A methionine on a helix of the target lay at the heart of this binding site, surrounded by nonpolar and aromatic side chains from a 79-residue helical minibinder. The target was a pyridoxamine 5'-phosphate oxidase N-terminal domain-containing protein from Eubacteriales. Every structure and binding effect described here was computed, and none was measured.

Target sequence: MEKIIKFLKDNPTFYFATIEGDEPKIRPLGFFMEYNGRLYFGIGKHKKSYKQITENPNVEICTANDEGQWIRISGVVEFDNSEETMAKAFETMPMLKNIYNNKSGLTLGNFYLKNGIAEIMDMKGNFEKITF

Starting binder: SEEEEDRMIAEFFAQFTVPQLLRFFVSLFNLDKPLSAGQEEAIARQIRIMKEAGPEGEEGRRTRREAYGKLLDLMHEAQ

Predicted structure:
Amino acid sequence: MEKIIKFLKDNPTFYFATIEGDEPKIRPLGFFMEYNGRLYFGIGKHKKSYKQITENPNVEICTANDEGQWIRISGVVEFDNSEETMAKAFETMPMLKNIYNNKSGLTLGNFYLKNGIAEIMDMKGNFEKITF
Amino acid sequence: SEEEEDRMIAEFFAQFTVPQLLRFFVSLFNLDKPLSAGQEEAIARQIRIMKEAGPEGEEGRRTRREAYGKLLDLMHEAQ
């Protein structure tokens, strides 16, 4: 888990792939956290991607660094919209409170990945697989 | 606390480059359409102000808070 968290911390934007019917959809995201030994993300409940993961929870994340390495993370979405998880999200990234609040009317939807598989690769043939 | 949050935000801005922060805010707000060149420049300007003011002093904190507010307004207008 530590290597996954470090990779995401060092790369503030990662790309989040979802399925809409039989079509792949992808967009950049920026929020993640480790909480209770799980890898969490958040998407506004008003976004198309939130509906997509509600209907098909199979997702993948990818990002690359400037050192010729990249990570792919796959898993199954498990929603967790408890008050405790929401509080932790806002503690981890206070900027989320500037988006998701009573003034905007927007609500953050939090989730973690089950059956997680992370693969870290580089251009030299190195490969590491982490299950979580 | 508000002071602790201001520090966390300032440290986040110090850690990354202007292009990295621009991409981060686009992704954080989940924008459905590309920024215009004018929008991109206006946002980047506020990011630079955030980074150049530094984390220290009352004037620095005020400058960052003002720039951050303008940044958020620009992002909400683009959303």
């Amino acid at each position: 888990m530590e290597k996954i968290i470090k990779f995401l911390k060092d790369n503030p934007t990662f790309y989040f792939a979802t399925i809409e019917g039989d079509e792949p959809k992808i967009r950049p995201l920026g929020f993640f956290m480790e909480y209770n030994g799980r890898l969490y993300f958040g998407i506004g409940k008003h976004k198309k991607s939130y509906k997509q993961i509600t209907e098909n929870p199979n997702v993948e994340i990818c990002t690359a660094n400037d050192e010729g390495q990249w990570i792919r993370i796959s898993g199954v979405v498990e929603f967790d919209n408890s008050e405790e998880t929401m509080a932790k999200a806002f503690e981890t990234m206070p900027m989320l409170k500037n988006i998701y609040n009573n003034k905007s009317g927007l609500t953050l939807g939090n989730f973690y990945l089950k059956n997680g598989i992370a693969e870290i690769m580089d251009m030299k043939g190195n490969f590491e697989k982490i299950t979580f | 606390s508000e002071e602790e949050e201001d520090r966390m935000i300032a440290e986040f801005f110090a850690q990354f480059t202007v292009p990295q922060l621009l991409r981060f805010f686009v992704s954080l707000f989940n924008l459905d359409k590309p920024l215009s060149a004018g929008q991109e420049e206006a946002i980047a300007r506020q990011i630079r102000i955030m980074k150049e003011a530094g984390p220290e002093g009352e004037e620095g904190r005020r400058t960052r808070r003002e720039a951050y507010g303008k940044l958020l307004d620009l992002m909400h207008e683009a959303q």

That methionine, Met95, touched the binder's Ile9 and Phe12 on helix 1, Phe24 and Phe25 on helix 2, and Tyr68 on helix 4. Each candidate carried one substitution in the parent sequence, meaning the best design so far, and only improvements were carried forward.

Predicted binding deteriorated after the substitution of tyrosine 68 to serine. The tyrosine had rested against target Met95 and Asn98 and hydrogen-bonded to the latter. The candidate could not be placed reliably, but serine was probably too short for either job.

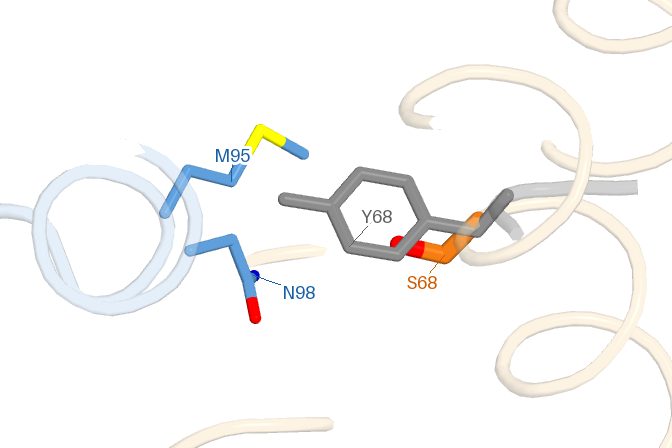
Tyrosine 68 to serine, with the old side chain in gray, the new one in orange, and target Met95 and Asn98 in blue. Only one of the repeated predictions is pictured each time, with dashes for its possible hydrogen bonds; some don't hold up in repeat predictions, and the text doesn't count them.

With glutamine 79 to phenylalanine, the computed affinity stayed about where it was. This terminal residue had grazed target His46, Lys47 and Leu106. The ring settled against Leu106, but binder Phe24 and Asn30 lost their backbone hydrogen bonds to the target, perhaps cancelling the gain.

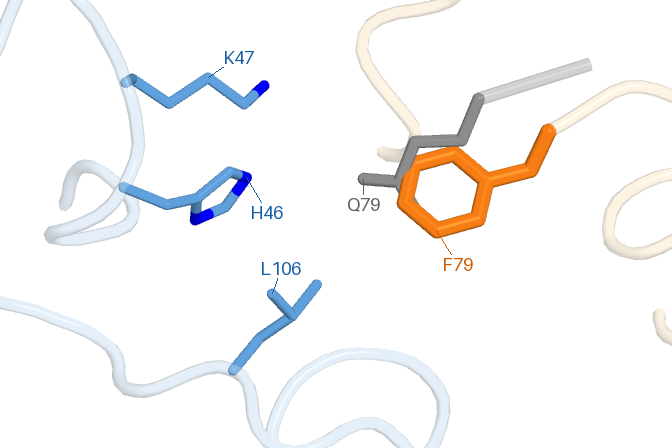
Glutamine 79 to phenylalanine, beside target His46, Lys47 and Leu106.

As for phenylalanine 13 to tryptophan, the candidate was predicted to bind far worse. This helix 1 position had made no steady target contact, and no dependable complex emerged, so contacts did not explain the loss. The larger ring may have disturbed the binder's own packing.

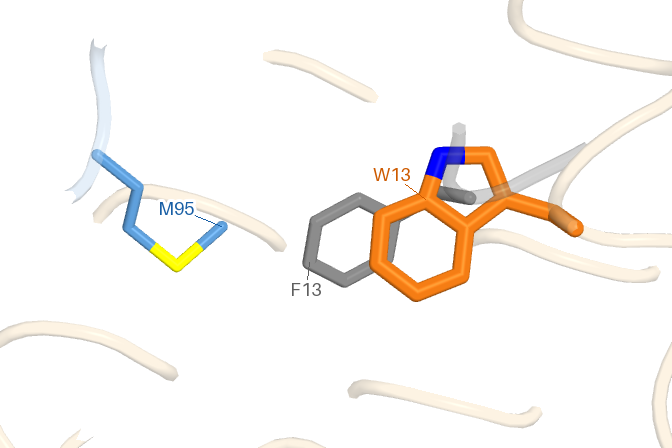
Phenylalanine 13 to tryptophan, shown with target Met95.

Modelled binding weakened after leucine 28 to tyrosine. From helix 2, the leucine had made a nonpolar contact with target Ile99. The new arrangement was uncertain, but a longer, rigid side chain with a polar tip plausibly suited that surface less well.

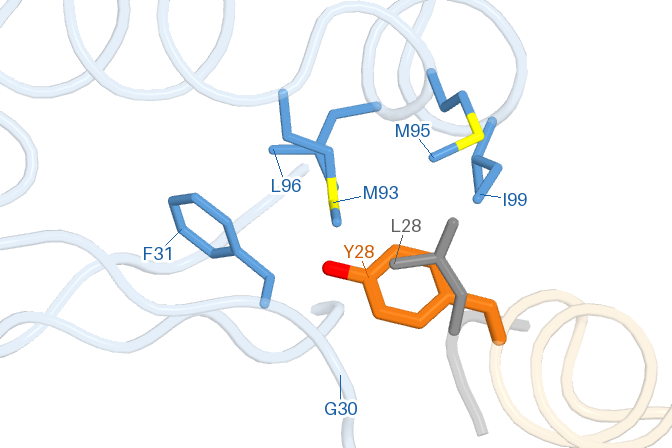
Leucine 28 to tyrosine, among target Gly30, Phe31, Met93, Met95, Leu96 and Ile99.

With phenylalanine 16 to tryptophan, the predicted affinity fell sharply. The phenylalanine, in the loop after helix 1, had lain against target Pro12, a common pairing of aromatic and proline rings. Tryptophan gave no trustworthy placement, possibly because its double ring needed more room.

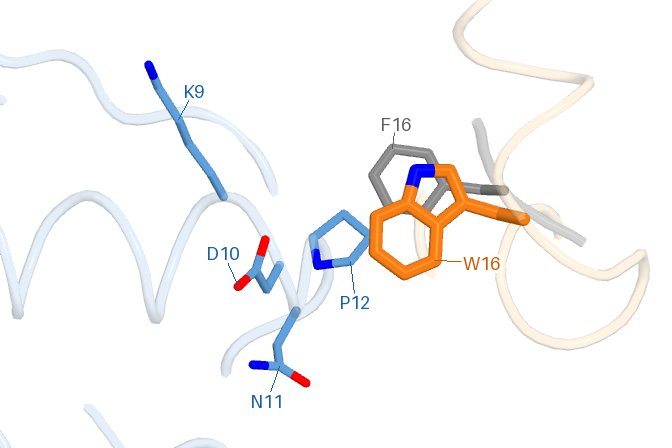
Phenylalanine 16 to tryptophan, near target Lys9, Asp10, Asn11 and Pro12.

Changing arginine 23 to glutamate left a candidate expected to bind about as well as before. The helix 2 arginine had only brushed target Thr13, whereas glutamate leaned on it and hydrogen-bonded to target Tyr15. Binder Gln20 also reached target Pro12, but hydrogen bonds from binder Phe24 and His76 disappeared, suggesting an even trade.

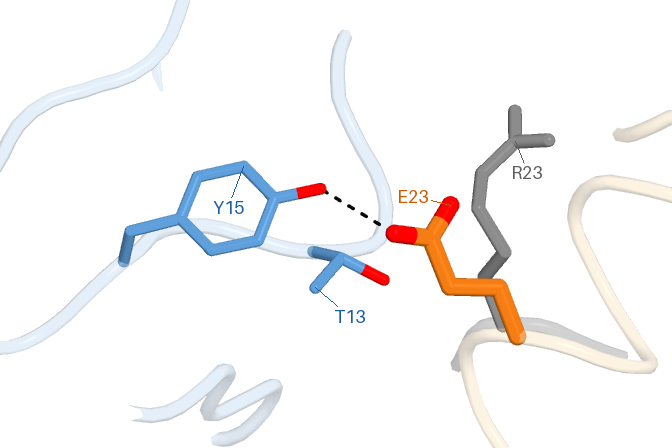
Arginine 23 to glutamate, beside target Thr13 and Tyr15.

Computed binding deteriorated severely after serine 27 to lysine. The small serine on helix 2 had fitted against Pro28 and Leu29 in a target strand. No reliable complex was obtained, and a long, charged side chain probably could not be accommodated there.

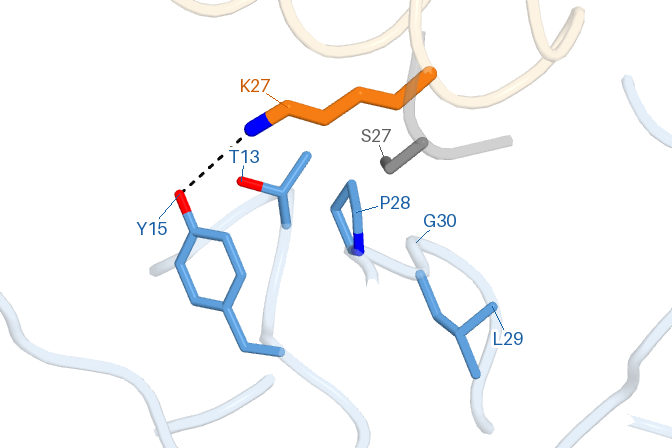
Serine 27 to lysine, with target Thr13, Tyr15, Pro28, Leu29 and Gly30.

With phenylalanine 13 to tyrosine, the modelled affinity dropped steeply. Again there was neither a steady original contact nor a credible new placement to explain it. Since even an added hydroxyl was costly, this ring may have occupied a snug space within the binder.

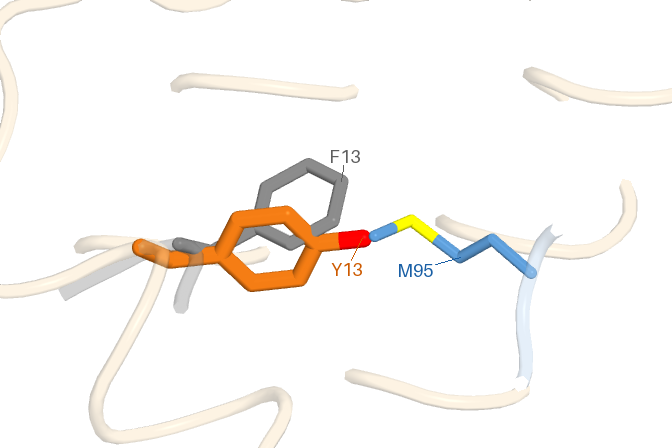
Phenylalanine 13 to tyrosine, shown with target Met95.

As for glutamine 79 to asparagine, the prediction was for much the same binding. The shorter amide kept only a glancing contact with target Lys47, consistent with a chain end that contributed little.

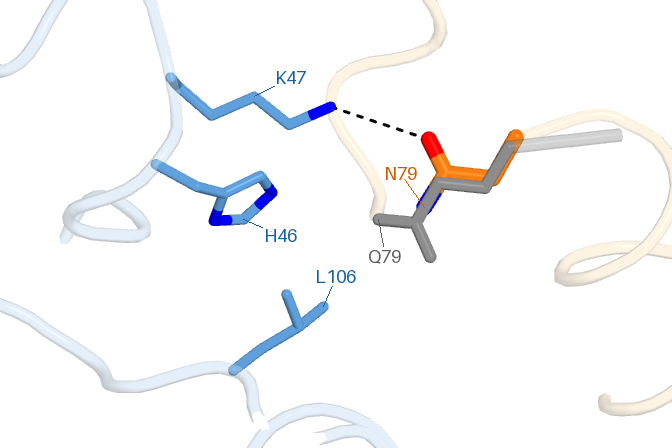
Glutamine 79 to asparagine, near target His46, Lys47 and Leu106.

Predicted binding worsened after isoleucine 9 to glutamate. The isoleucine had helped cover target Met95. Where the glutamate would sit was unclear, but a carboxylate is costly to remove from water and was probably a poor partner for methionine.

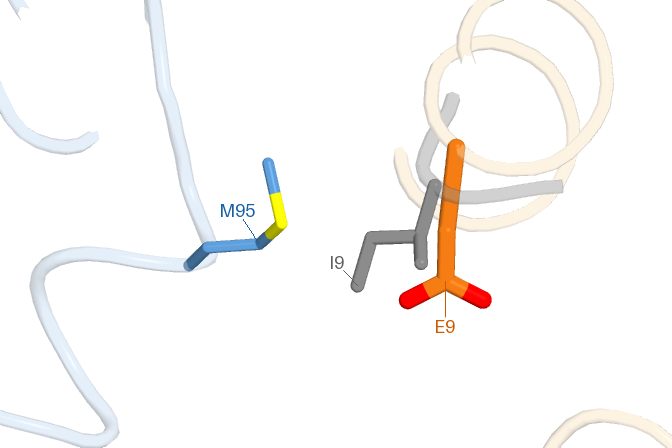
Isoleucine 9 to glutamate, beside target Met95.

With glutamine 20 to lysine, the computed affinity hardly moved. This helix 2 residue went from skimming target Pro12 and Thr13 to forming a salt bridge with target Asp66. Competition from water often leaves such bridges worth little, which may have applied here.

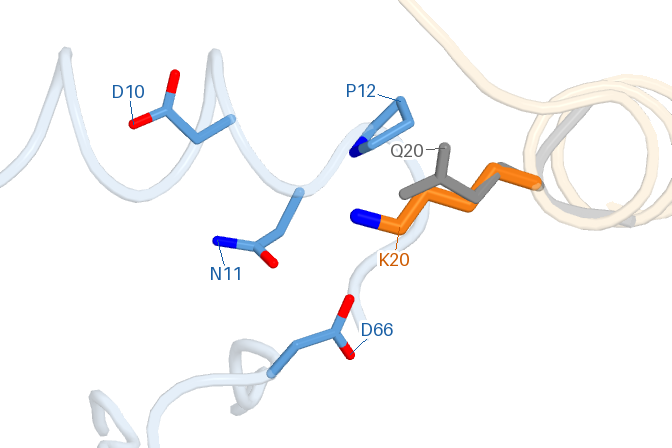
Glutamine 20 to lysine, with target Asp10, Asn11, Pro12 and Asp66.

Changing phenylalanine 24 to tyrosine gave a candidate expected to bind worse. The phenylalanine had nestled among target Pro12, Gly30, Met93 and Met95, with a backbone hydrogen bond to Thr13. The candidate's placement was doubtful, but the hydroxyl may have lacked space or a partner in that largely nonpolar setting.

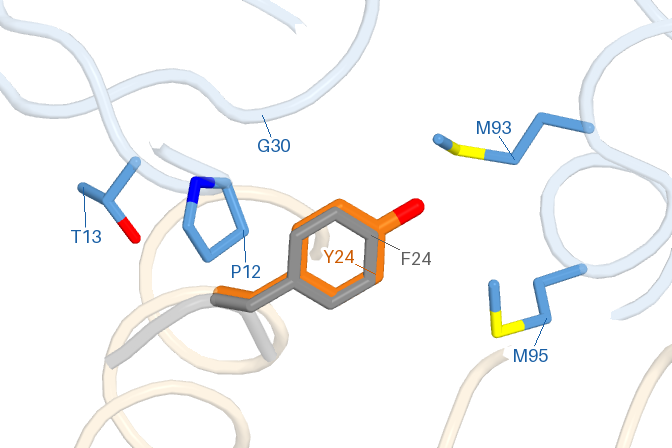
Phenylalanine 24 to tyrosine, overlaid on the parent's pose, with target Pro12, Thr13, Gly30, Met93 and Met95.

Modelled binding improved after serine 27 to alanine. Alanine kept the contacts with target Pro28 and Leu29, and binder Phe16 gained one with target Asp10. Taken with the lysine result, this suggested that the strand preferred a small, nonpolar neighbor. This candidate became the parent sequence.

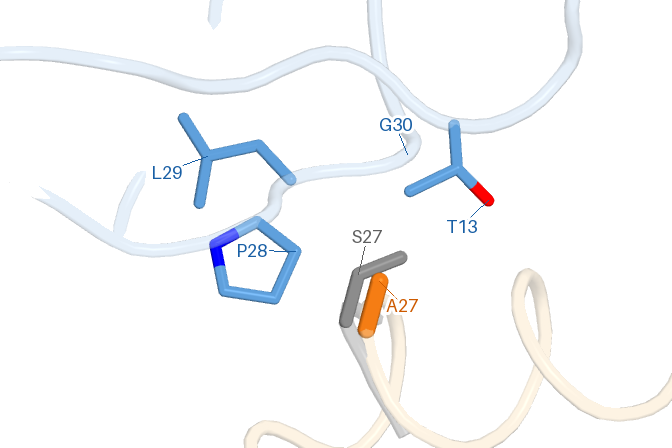
Serine 27 to alanine, with target Thr13, Pro28, Leu29 and Gly30.

With phenylalanine 29 to isoleucine, the predicted affinity fell. This helix 2 position still touched target Ile99 and gained a backbone hydrogen bond to target Lys47, while binder Leu28 reached target Leu96. These contacts did not account for the decline.

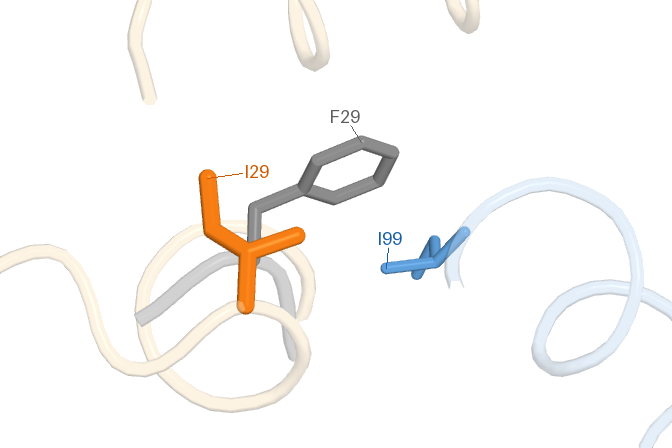
Phenylalanine 29 to isoleucine, beside target Ile99.

As for phenylalanine 24 to tyrosine, now in the parent sequence carrying Ala27, the candidate was predicted to bind far worse. The phenylalanine's fit between the target's loops and Met95 again gave way to an unresolved complex, reinforcing the inference that a hydroxyl was unwelcome.

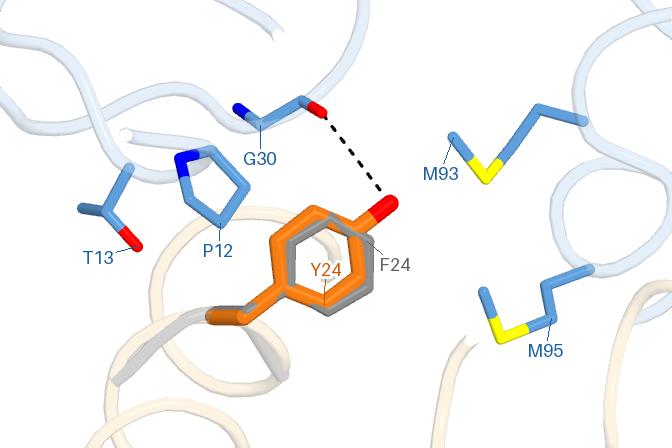
Phenylalanine 24 to tyrosine, among target Pro12, Thr13, Gly30, Met93 and Met95.

Computed binding deteriorated after phenylalanine 16 to histidine. Histidine retained target Pro12 but lost Asp10, although binder Phe12 gained contact with that proline and binder Gln20 hydrogen-bonded to the aspartate's backbone. With tryptophan also disfavored, phenylalanine seemed to offer a suitable combination of size and nonpolar surface.

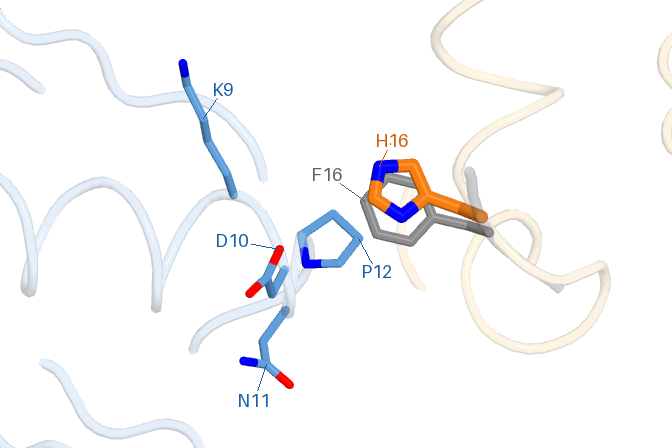
Phenylalanine 16 to histidine, near target Lys9, Asp10, Asn11 and Pro12.

With leucine 72 to proline, the modelled affinity declined. This helix 4 position kept its contact with target Asn98 and added Met95. Binder Leu28 and Phe29 also met that methionine and Tyr68 hydrogen-bonded to its backbone, but Phe12 and Phe24 lost hold of it, and Phe16 left target Asp10. Proline, lacking a backbone amide hydrogen, may have distorted the helix and shifted the interface.

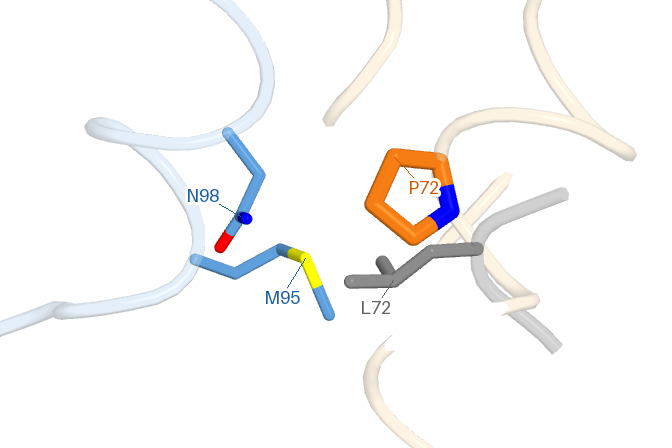
Leucine 72 to proline, beside target Met95 and Asn98.

Changing leucine 72 to valine produced a candidate expected to bind better. Valine still rested on target Asn98, and a salt bridge appeared between binder Asp32 and target Lys47. A shorter side chain without proline's backbone constraints may have let the binder settle more favorably. Val72 joined Ala27 in the parent sequence.

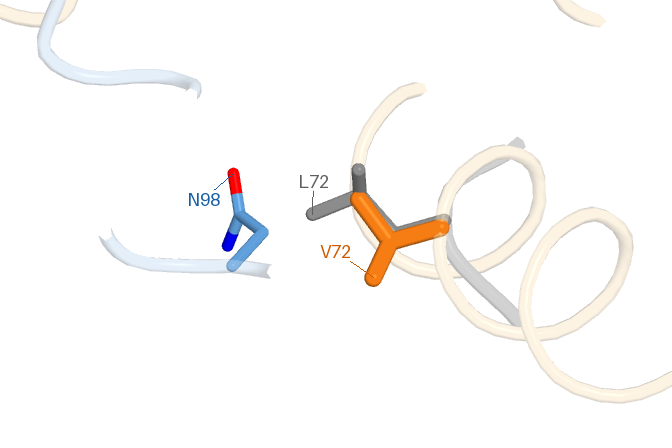
Leucine 72 to valine, beside target Asn98.

Predicted binding improved after asparagine 30 to glutamine. In the parent sequence, this loop residue had simply leaned on target Lys47. Glutamine kept that contact, made a backbone hydrogen bond to the lysine, as the starting binder had, and reached target Leu29, probably thanks to its extra methylene. The substitution was kept.

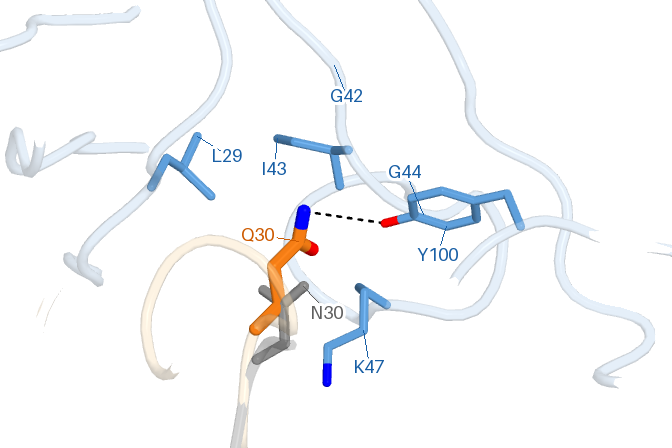
Asparagine 30 to glutamine, with target Leu29, Gly42, Ile43, Gly44, Lys47 and Tyr100.

The best design overall combined serine 27 to alanine, leucine 72 to valine and asparagine 30 to glutamine. It was predicted to bind far better than the start, with a confidently modelled interface.

Final binder: SEEEEDRMIAEFFAQFTVPQLLRFFVALFQLDKPLSAGQEEAIARQIRIMKEAGPEGEEGRRTRREAYGKLVDLMHEAQ

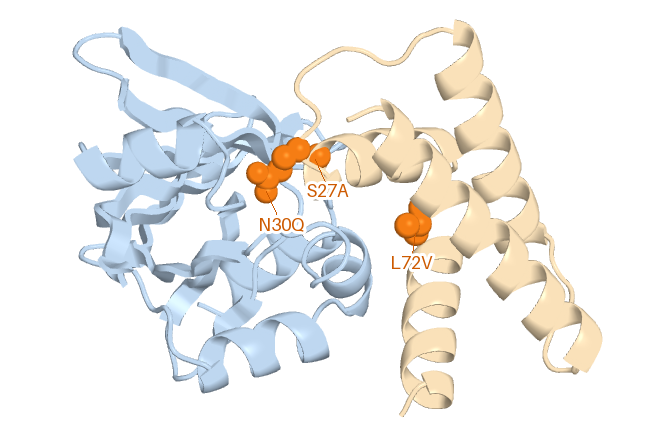
The whole final complex, with the target in pale blue, the binder in pale orange, and side chains that differ from the start as orange spheres.

For this target, the predictions favored a nonpolar enclosure around Met95, built from binder Ile9, Phe12, Phe24, Phe25 and Tyr68, with that tyrosine also hydrogen-bonding to target Asn98. They preferred phenylalanine at binder position 16 against target Pro12, and leucine and phenylalanine at 28 and 29 against target Ile99. The binder also fared best with a small, nonpolar alanine at 27, a compact valine at 72, and a glutamine at 30 long enough to span target Leu29 and Lys47. Salt bridges from binder Glu5 and Asp32 to target Lys97 and Lys47, respectively, accompanied this arrangement, though neither was tested directly.

The predictions disfavored glutamate at binder position 9, lysine at 27, serine at 68, proline at 72, tyrosine at 24 or 28, and every replacement tried for the phenylalanines at 13, 16 and 29. New contacts at 20, 23 and 79 made little difference. Above all, they favored nonpolar side chains closely matched in size to the surfaces around the target's Met95, Pro12 and Pro28.